Q: What is the target, and where does the binder sit on it?

A: It is a bacterial DUF4065 domain-containing protein. The site spans helices, strands and loops, mixing aromatic side chains with charged and polar ones. The binder is a 91-residue minibinder. All structures and binding effects described here come from computation rather than measurement.

Q: These are the sequences we begin with.

Target: MVKLKYLLRYFTLKYPYKSELSKARLTKMVYLADWFSAKRDGKQITKIDWYFDHYGPFVTDVYEEAKKDKKLEIKHEWTAFGTPKETIYLKNDDDDDIVYKITRQEQRILDQVINETKFLNWSEFIDYVYNTYPIRTQDRYNFLNLIQLAKNDEE

Starting binder: MVVKFTSVKIYKKDGYLIFDLTFEEGYSLEVSRPASPIFDEEFQASFFLDFIIQIIDDINFEDDSKDPEEALEKIAKALEKYGFEVIIKKK

Co-folded model of the target and the binder:
């Protein structure tokens, strides 16, 4: 049972600034959801094995799920500055069962992620992610045991 | 931005991913980072290009200077904050 599909649908449905949803931003938002869930409930929402790469938490799972989910579309665009842009969109948002696997408790966590990040530009968002306990305290190039790290984060 | 982005060339050299970003008027940024040993190179290139582009867009959005060199230096400084190595070039 892969919850990641429904988590991505929830974010693409509920995040207010749709054009910001790059694969990198979505990956970090899923990390925040798993970290917040580990802190609040002692478990991750997803089964992702988060890796601390050179630039924070990094996995391929999010982009691979976005490519295979028929409800999602990966669009290739150009910014006003001429730079290439790739965003992940929900194709159709009027389906009643798009997010049915997301529990009320999980919804509160996902809404917290959205509300705490929706006004952050990219640099502010990355700083927010880098200031989370796992990224502040662990050595790079290791997998992150978020559940154990949440226990260690006493404050 | 006073100079516009025109193209990027991505390649691996000596264990690094290199992002050669070309702008108008002969300006370029060479942005590099260590390649991850456990992830597919094509995915890493795509993922980190997104990261780099979003930093460039942040700087451009913040009402930047009229001087191309000053704008590129702000972008380089922002990228270096996150551990990228950056070289600014003018042809």
């Amino acid at each position: 049972m892969v919850k990641l599909k429904y988590l991505l649908r929830y974010f693409t449905l509920k995040y207010p600034y749709k054009s910001e949803l790059s694969k990198a931003r979505l990956t970090k938002m899923v990390y925040l959801a798993d970290w917040f869930s580990a802190k609040r409930d002692g478990k991750q929402i997803t089964k992702i094995d988060w890796y601390f790469d050179h630039y924070g938490p990094f996995v391929t799972d999010v982009y691979e799920e976005a490519k295979k989910d028929k409800k999602l579309e990966i669009k290739h665009e150009w910014t006003a500055f001429g730079t290439p842009k790739e965003t992940i969109y929900l194709k159709n948002d009027d389906d009643d069962d798009i997010v049915y696997k997301i529990t009320r408790q999980e919804q509160r966590i996902l809404d917290q992620v959205i509300n705490e990040t929706k006004f952050l530009n990219w640099s502010e968002f990355i700083d927010y992610v880098y200031n989370t306990y796992p990224i502040r305290t662990q050595d790079r190039y290791n997998f992150l045991n978020l559940i154990q790290l949440a226990k260690n984060d006493e404050e | 931005m006073v100079v516009k982005f025109t193209s990027v060339k991505i390649y691996k050299k000596d264990g690094y991913l290199i992002f050669d970003l070309t702008f108008e008027e002969g300006y370029s940024l060479e942005v590099s980072r260590p390649a991850s040993p456990i992830f597919d190179e094509e995915f890493q290139a795509s993922f980190f290009l997104d990261f780099i582009i979003q930093i460039i867009d942040d700087i451009n959005f913040e009402d930047d200077s009229k001087d191309p060199e000053e704008a590129l230096e702000k972008i380089a400084k922002a990228l270096e904050k996150y551990g990228f190595e950056v070289i600014i070039k003018k042809k």

Each mutant is built on the best design so far, the template, and compared with it. What happens with the binder mutations p.Ile38Val and p.Asp50Glu together?

A: Predicted affinity increases, and this mutant becomes the template. Loop residue 38 rests against target Tyr51 either way. In helix 1, Glu50 keeps aspartate's salt bridge to target Lys23 and adds a hydrogen bond to the backbone of target Ala24, though the like-charged target Glu86 stays close. The longer reach may help, but neither mutation is tested alone.

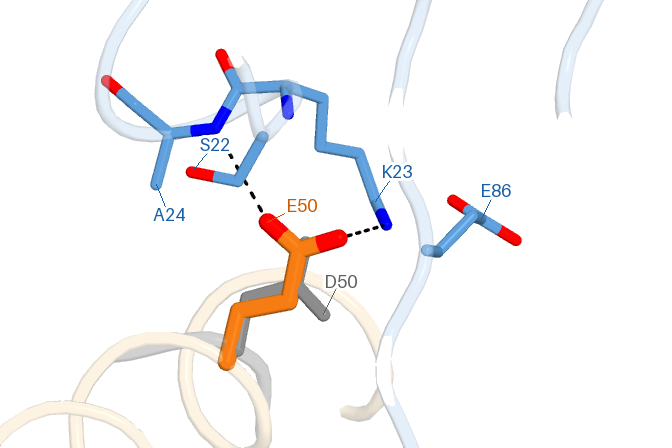
The p.Asp50Glu site with target Ser22, Lys23, Ala24 and Glu86, showing the old side chain in gray, the new one in orange and target residues in blue. Here and below, any dashes link polar atoms that lie close in one sampled model; the text follows the consensus of the predictions, so the two can differ.

Q: What about p.Phe61Arg, also in helix 1?

A: It increases predicted affinity and is carried forward. Phe61 only grazes target Phe81, whereas Arg61 packs against it, and binder Lys4 now does too. Arginine's long, flat-tipped side chain can lie along an aromatic ring, which may explain the gain.

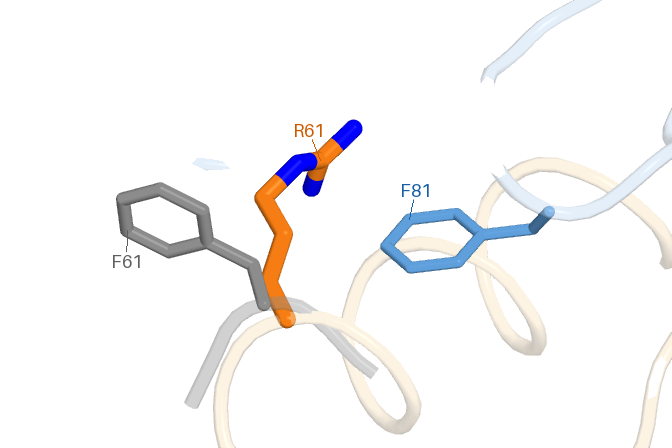
The p.Phe61Arg mutation beside target Phe81.

Q: How does p.Lys4Tyr, in the loop near the binder's N-terminus, fare?

A: Predicted affinity decreases, so Lys4 stays. Lysine touches target Phe81 and Gly82, but tyrosine touches only Phe81. Neighbouring binder Phe5 also loses its backbone hydrogen bond to Phe81 and its contact with Gly82, suggesting that the ring unsettles this loop.

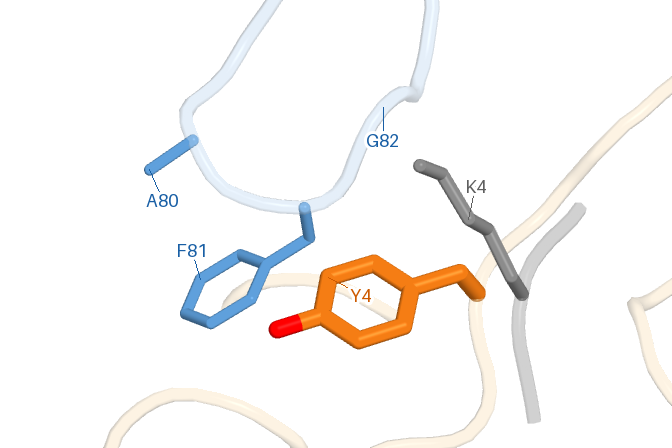
The p.Lys4Tyr mutation with target Ala80, Phe81 and Gly82.

Q: And reversing a charge with p.Glu50Lys?

A: There is a large decrease in predicted affinity, and the template stands. Glu50 pairs with target Lys23 and hydrogen-bonds to the backbone of Lys23 and Ala24. Lysine cannot accept those bonds and would probably be repelled by Lys23. The mutant has no reliably modelled binding position, so this remains an inference.

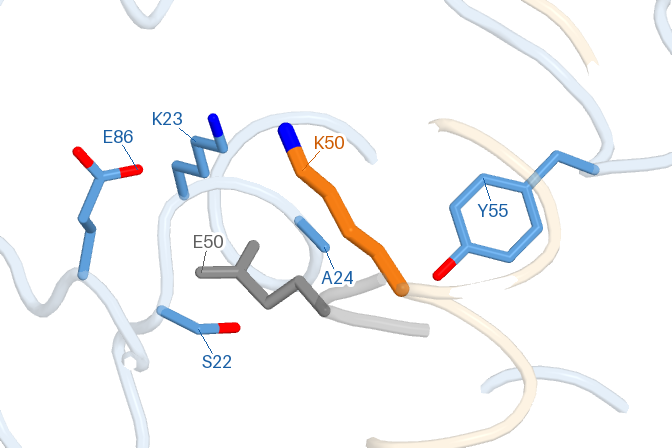
The p.Glu50Lys mutation with target Ser22, Lys23, Ala24, Tyr55 and Glu86.

Q: What does p.Val38Pro do in its loop?

A: It decreases predicted affinity, and valine is retained. Both residues lie against target Tyr51, so the contacts do not explain the loss. Proline's constraint on the loop backbone is one possible cause.

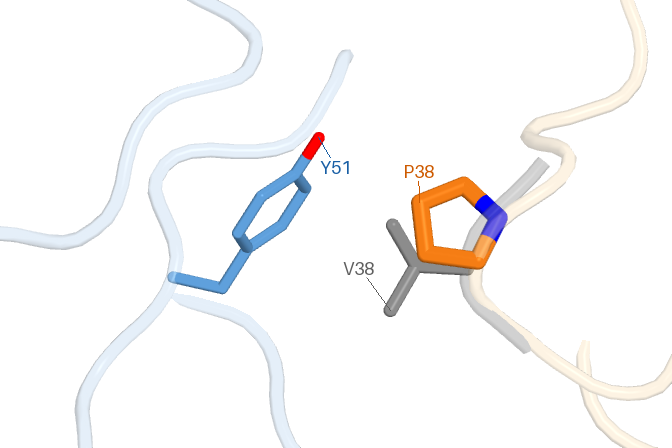
The p.Val38Pro mutation beside target Tyr51.

Q: Does a larger ring, with p.Phe5Trp, change anything?

A: Predicted affinity decreases, leaving the template as it is. Phe5 lies across target Gly82, Thr83 and Pro84, with a backbone hydrogen bond to Phe81. Tryptophan keeps only Thr83 and Pro84, and binder Lys4 comes off Phe81. The bigger ring seems to fit this surface less closely.

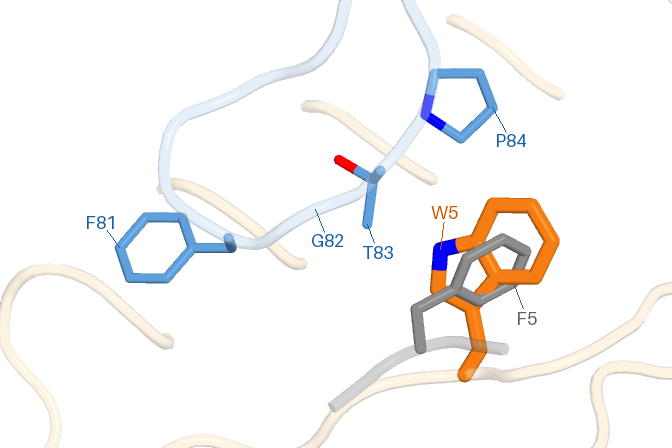
The p.Phe5Trp mutation with target Phe81, Gly82, Thr83 and Pro84.

Q: What comes of combining p.Phe47Val and p.Phe51Met in helix 1?

A: Predicted affinity decreases sharply, and both phenylalanines stay. Phe47 sits against target Ala24, Thr27 and Phe58, and Phe51 against target Tyr55, Trp122 and Ile126. Without them, the complex cannot be modelled with confidence. Valine is shorter and methionine lacks a flat face, so they probably fill this largely hydrophobic surface poorly, though the loss cannot be assigned to either.

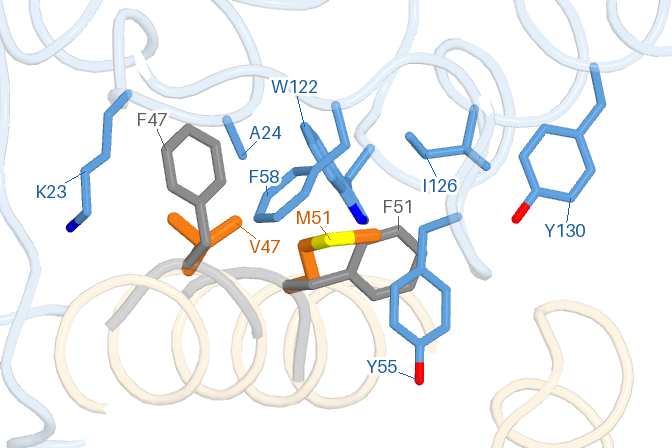
The p.Phe47Val and p.Phe51Met mutations with target Ala24, Tyr55, Phe58, Trp122 and Ile126.

Q: How about an uncharged residue at position 50, with p.Glu50Met?

A: The decrease in predicted affinity is large, so Glu50 remains. No dependable bound arrangement emerges. Methionine has similar length but cannot replace the salt bridge to target Lys23 or the nearby backbone hydrogen bonds. Taken with the lysine mutant, this suggests that the carboxylate itself matters, beyond simply avoiding a positive charge.

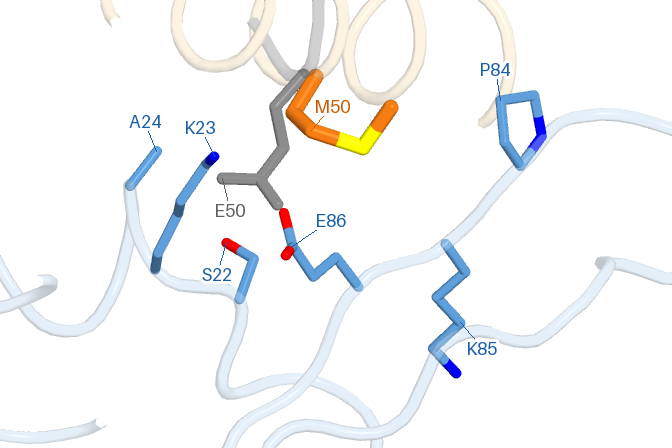
The p.Glu50Met mutation with target Ser22, Lys23, Ala24 and Glu86.

Q: What is the effect of p.Ile53Ser, further along that helix?

A: Predicted affinity increases, making this the new template. Ile53 contacts target Thr83 and Pro84, while serine touches only Thr83. Binder Leu49 now meets Pro84, Glu50 packs against target Ala24, and Val2 touches target Phe81 as Lys4 leaves it. Removing a branched side chain may let the surrounding residues settle closer.

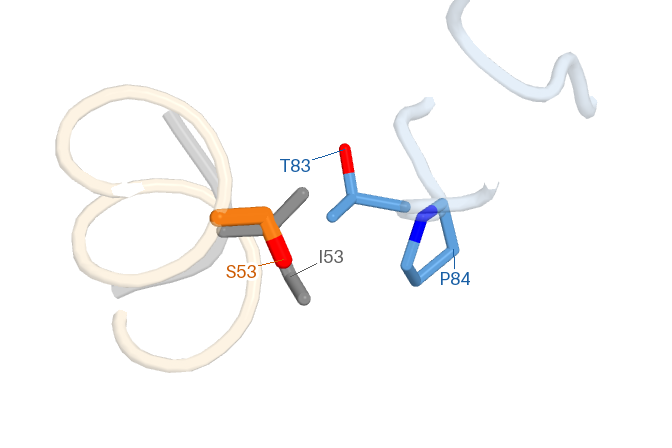
The p.Ile53Ser mutation with target Thr83 and Pro84.

Q: And p.Phe5Leu together with p.Phe48Glu in helix 1?

A: Predicted affinity is essentially unchanged, and neither is kept. Leu5 holds target Gly82 and Thr83, trading Pro84 for a backbone hydrogen bond to Phe81. Glu48 keeps phenylalanine's contact with target Tyr55, loses Phe58 and hydrogen-bonds to His54. Binder Arg33 loses its salt bridge to target Asp53. The gains and losses may cancel.

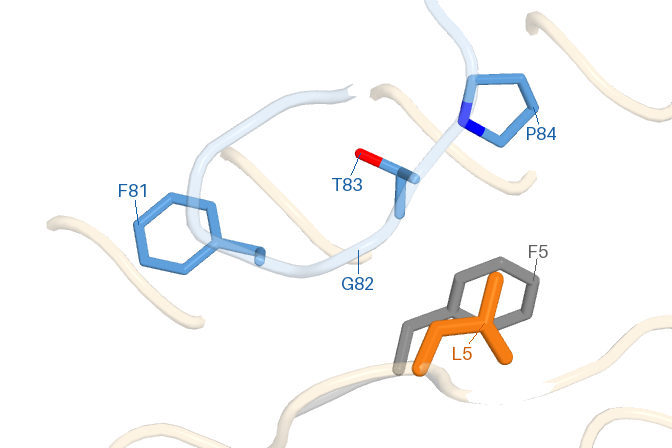
The p.Phe5Leu mutation of this pair, with target Phe81, Gly82, Thr83 and Pro84.

Q: What does p.Phe5Leu do by itself?

A: Alone, it decreases predicted affinity and is dropped. Leucine makes no consistent target contact where phenylalanine covers Gly82, Thr83 and Pro84. Binder Gln54 also loses its hydrogen bond to target Ser22. Leucine may be a poorer fit than the flat ring, and Glu48 may compensate in the previous mutant, though it is not tested alone.

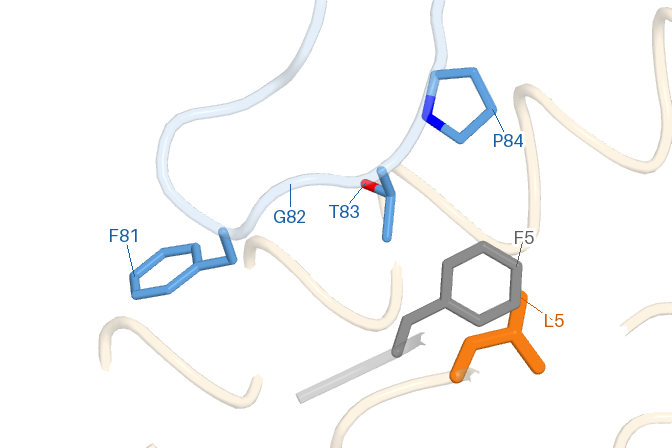
The single p.Phe5Leu mutation with target Phe81, Gly82, Thr83 and Pro84.

Q: How does p.Phe39His, in a loop, fare with p.Ile55Met in helix 1?

A: The pair decreases predicted affinity and is not adopted. Phe39 spans target Tyr51, Phe58, Val59 and Thr60. Histidine hydrogen-bonds to the Phe58 backbone but gives up Val59 and Thr60. Met55 keeps isoleucine's contact with target Trp122 and adds Ser123. This mutant alone cannot separate the two effects.

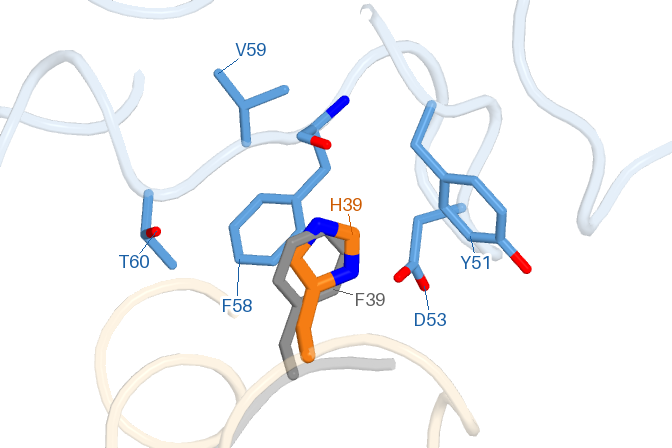
The p.Phe39His mutation of this pair, with target Tyr51, Asp53, Phe58, Val59 and Thr60.

Q: And p.Phe39His without the methionine?

A: Predicted affinity decreases here too, so Phe39 stays. Histidine again touches target Tyr51 and Phe58 while missing Val59 and Thr60, this time hydrogen-bonding to Asp53. In neither mutant does a polar bond appear to repay the lost packing of the larger, nonpolar ring.

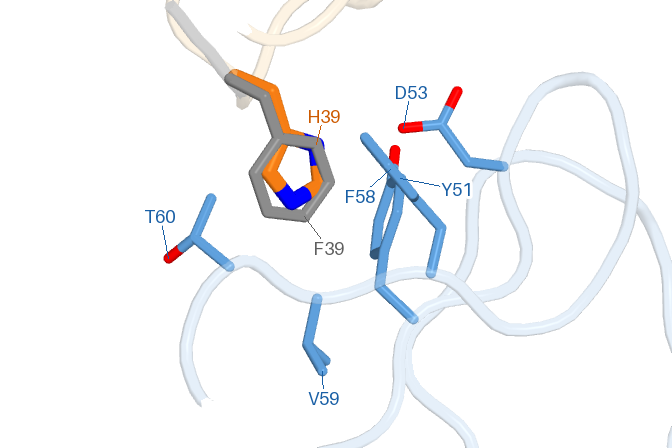
The single p.Phe39His mutation with target Tyr51, Asp53, Phe58, Val59 and Thr60.

Q: What happens when p.Phe5Tyr adds a hydroxyl?

A: The result is a decrease in predicted affinity, and phenylalanine is kept. Like tryptophan, tyrosine retains target Thr83 and Pro84 but loses Gly82. Its hydroxyl gains no hydrogen bond to the target, and binder Gln54 loses its bond to target Ser22. Being aromatic is apparently not enough here.

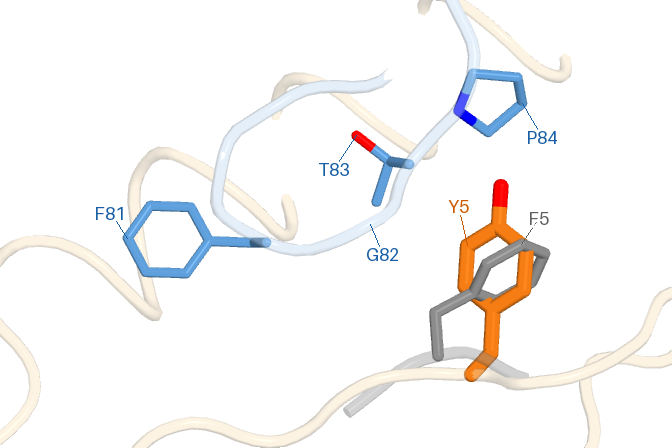
The p.Phe5Tyr mutation with target Phe81, Gly82, Thr83 and Pro84.

Q: What about p.Tyr82Arg in helix 2?

A: Predicted affinity stays about level, and the template is unchanged. Tyr82 packs against target Ile126, Asp127 and Tyr130, and hydrogen-bonds to Asp127 and the Ser123 backbone. Arginine instead touches Ser123 and forms a salt bridge with Asp127. That charge pairing may offset the lost aromatic packing.

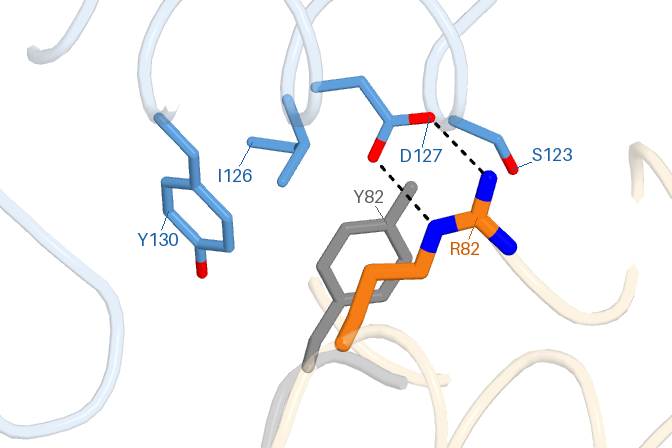
The p.Tyr82Arg mutation with target Ser123, Ile126, Asp127 and Tyr130.

Q: How do p.Phe5Leu and p.Phe39His behave together?

A: Predicted affinity decreases greatly, and both are left out. Leu5 touches only target Thr83, losing Gly82 and Pro84, while His39 bonds to target Asp53 but misses Val59 and Thr60. Binder Glu50 also loses its hydrogen bond to the backbone of target Lys23. Each mutation is unfavorable alone, and their costs appear to accumulate.

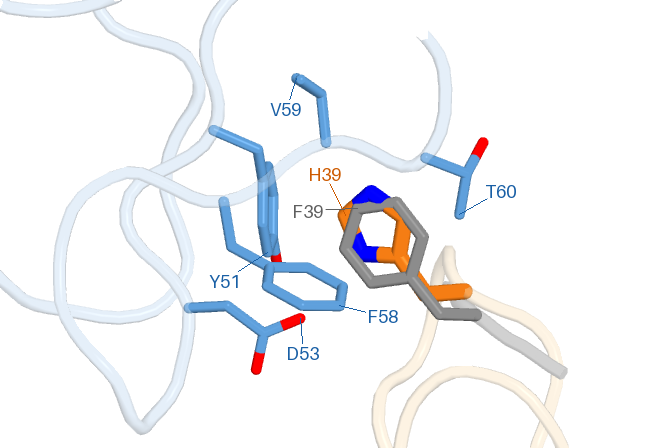
The p.Phe39His mutation of this pair, with target Tyr51, Asp53, Phe58, Val59 and Thr60.

Q: And p.Arg33Tyr in strand 3?

A: There is no appreciable change in predicted affinity, so Arg33 remains. Tyrosine preserves the packing against target His54 and Tyr55 but cannot form arginine's salt bridge to Asp53. That bridge may contribute little, or the ring may make up for it.

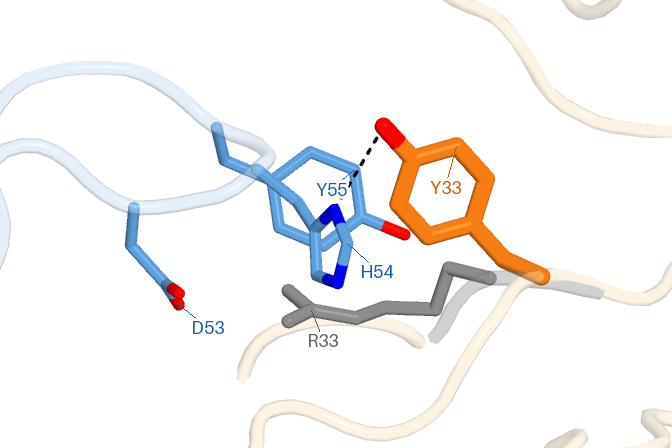
The p.Arg33Tyr mutation with target Asp53, His54 and Tyr55.

Q: Which design is best overall?

A: The template carrying p.Ile38Val, p.Asp50Glu, p.Ile53Ser and p.Phe61Arg. It shows a large increase in predicted affinity over the start, and its interface is modelled with confidence.

Final binder: MVVKFTSVKIYKKDGYLIFDLTFEEGYSLEVSRPASPVFDEEFQASFFLEFISQIIDDINREDDSKDPEEALEKIAKALEKYGFEVIIKKK

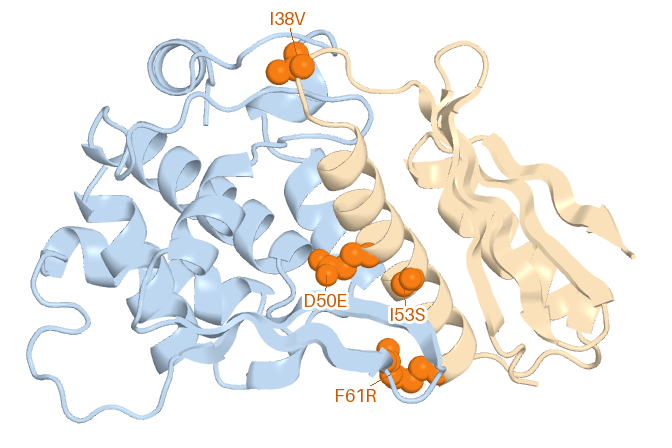
The whole final complex, with the target in pale blue, the binder in pale orange and the side chains that differ from the start as orange spheres.

Q: What does this target want from a binder?

A: The predictions favor an acidic residue at binder position 50, facing target Lys23 and the adjoining backbone, with phenylalanines covering the hydrophobic patches. Binder Phe47 and Phe51, tested only together, cover target Phe58, Trp122 and Ile126. Binder Phe39 spans target Tyr51 and Phe58 through Thr60, and binder Phe5 lies over target Gly82 through Pro84.

They also favor a small serine at binder position 53, beside target Thr83, and arginine at 61, against target Phe81. Binder positions 33 and 82 are more tolerant, each accepting arginine or tyrosine.

In the binder, the predictions argue against lysine or methionine at 50, replacing both rings at 47 and 51, histidine at 39, proline at 38 and tyrosine at 4. At position 5, tryptophan, tyrosine and leucine on its own all decrease predicted affinity.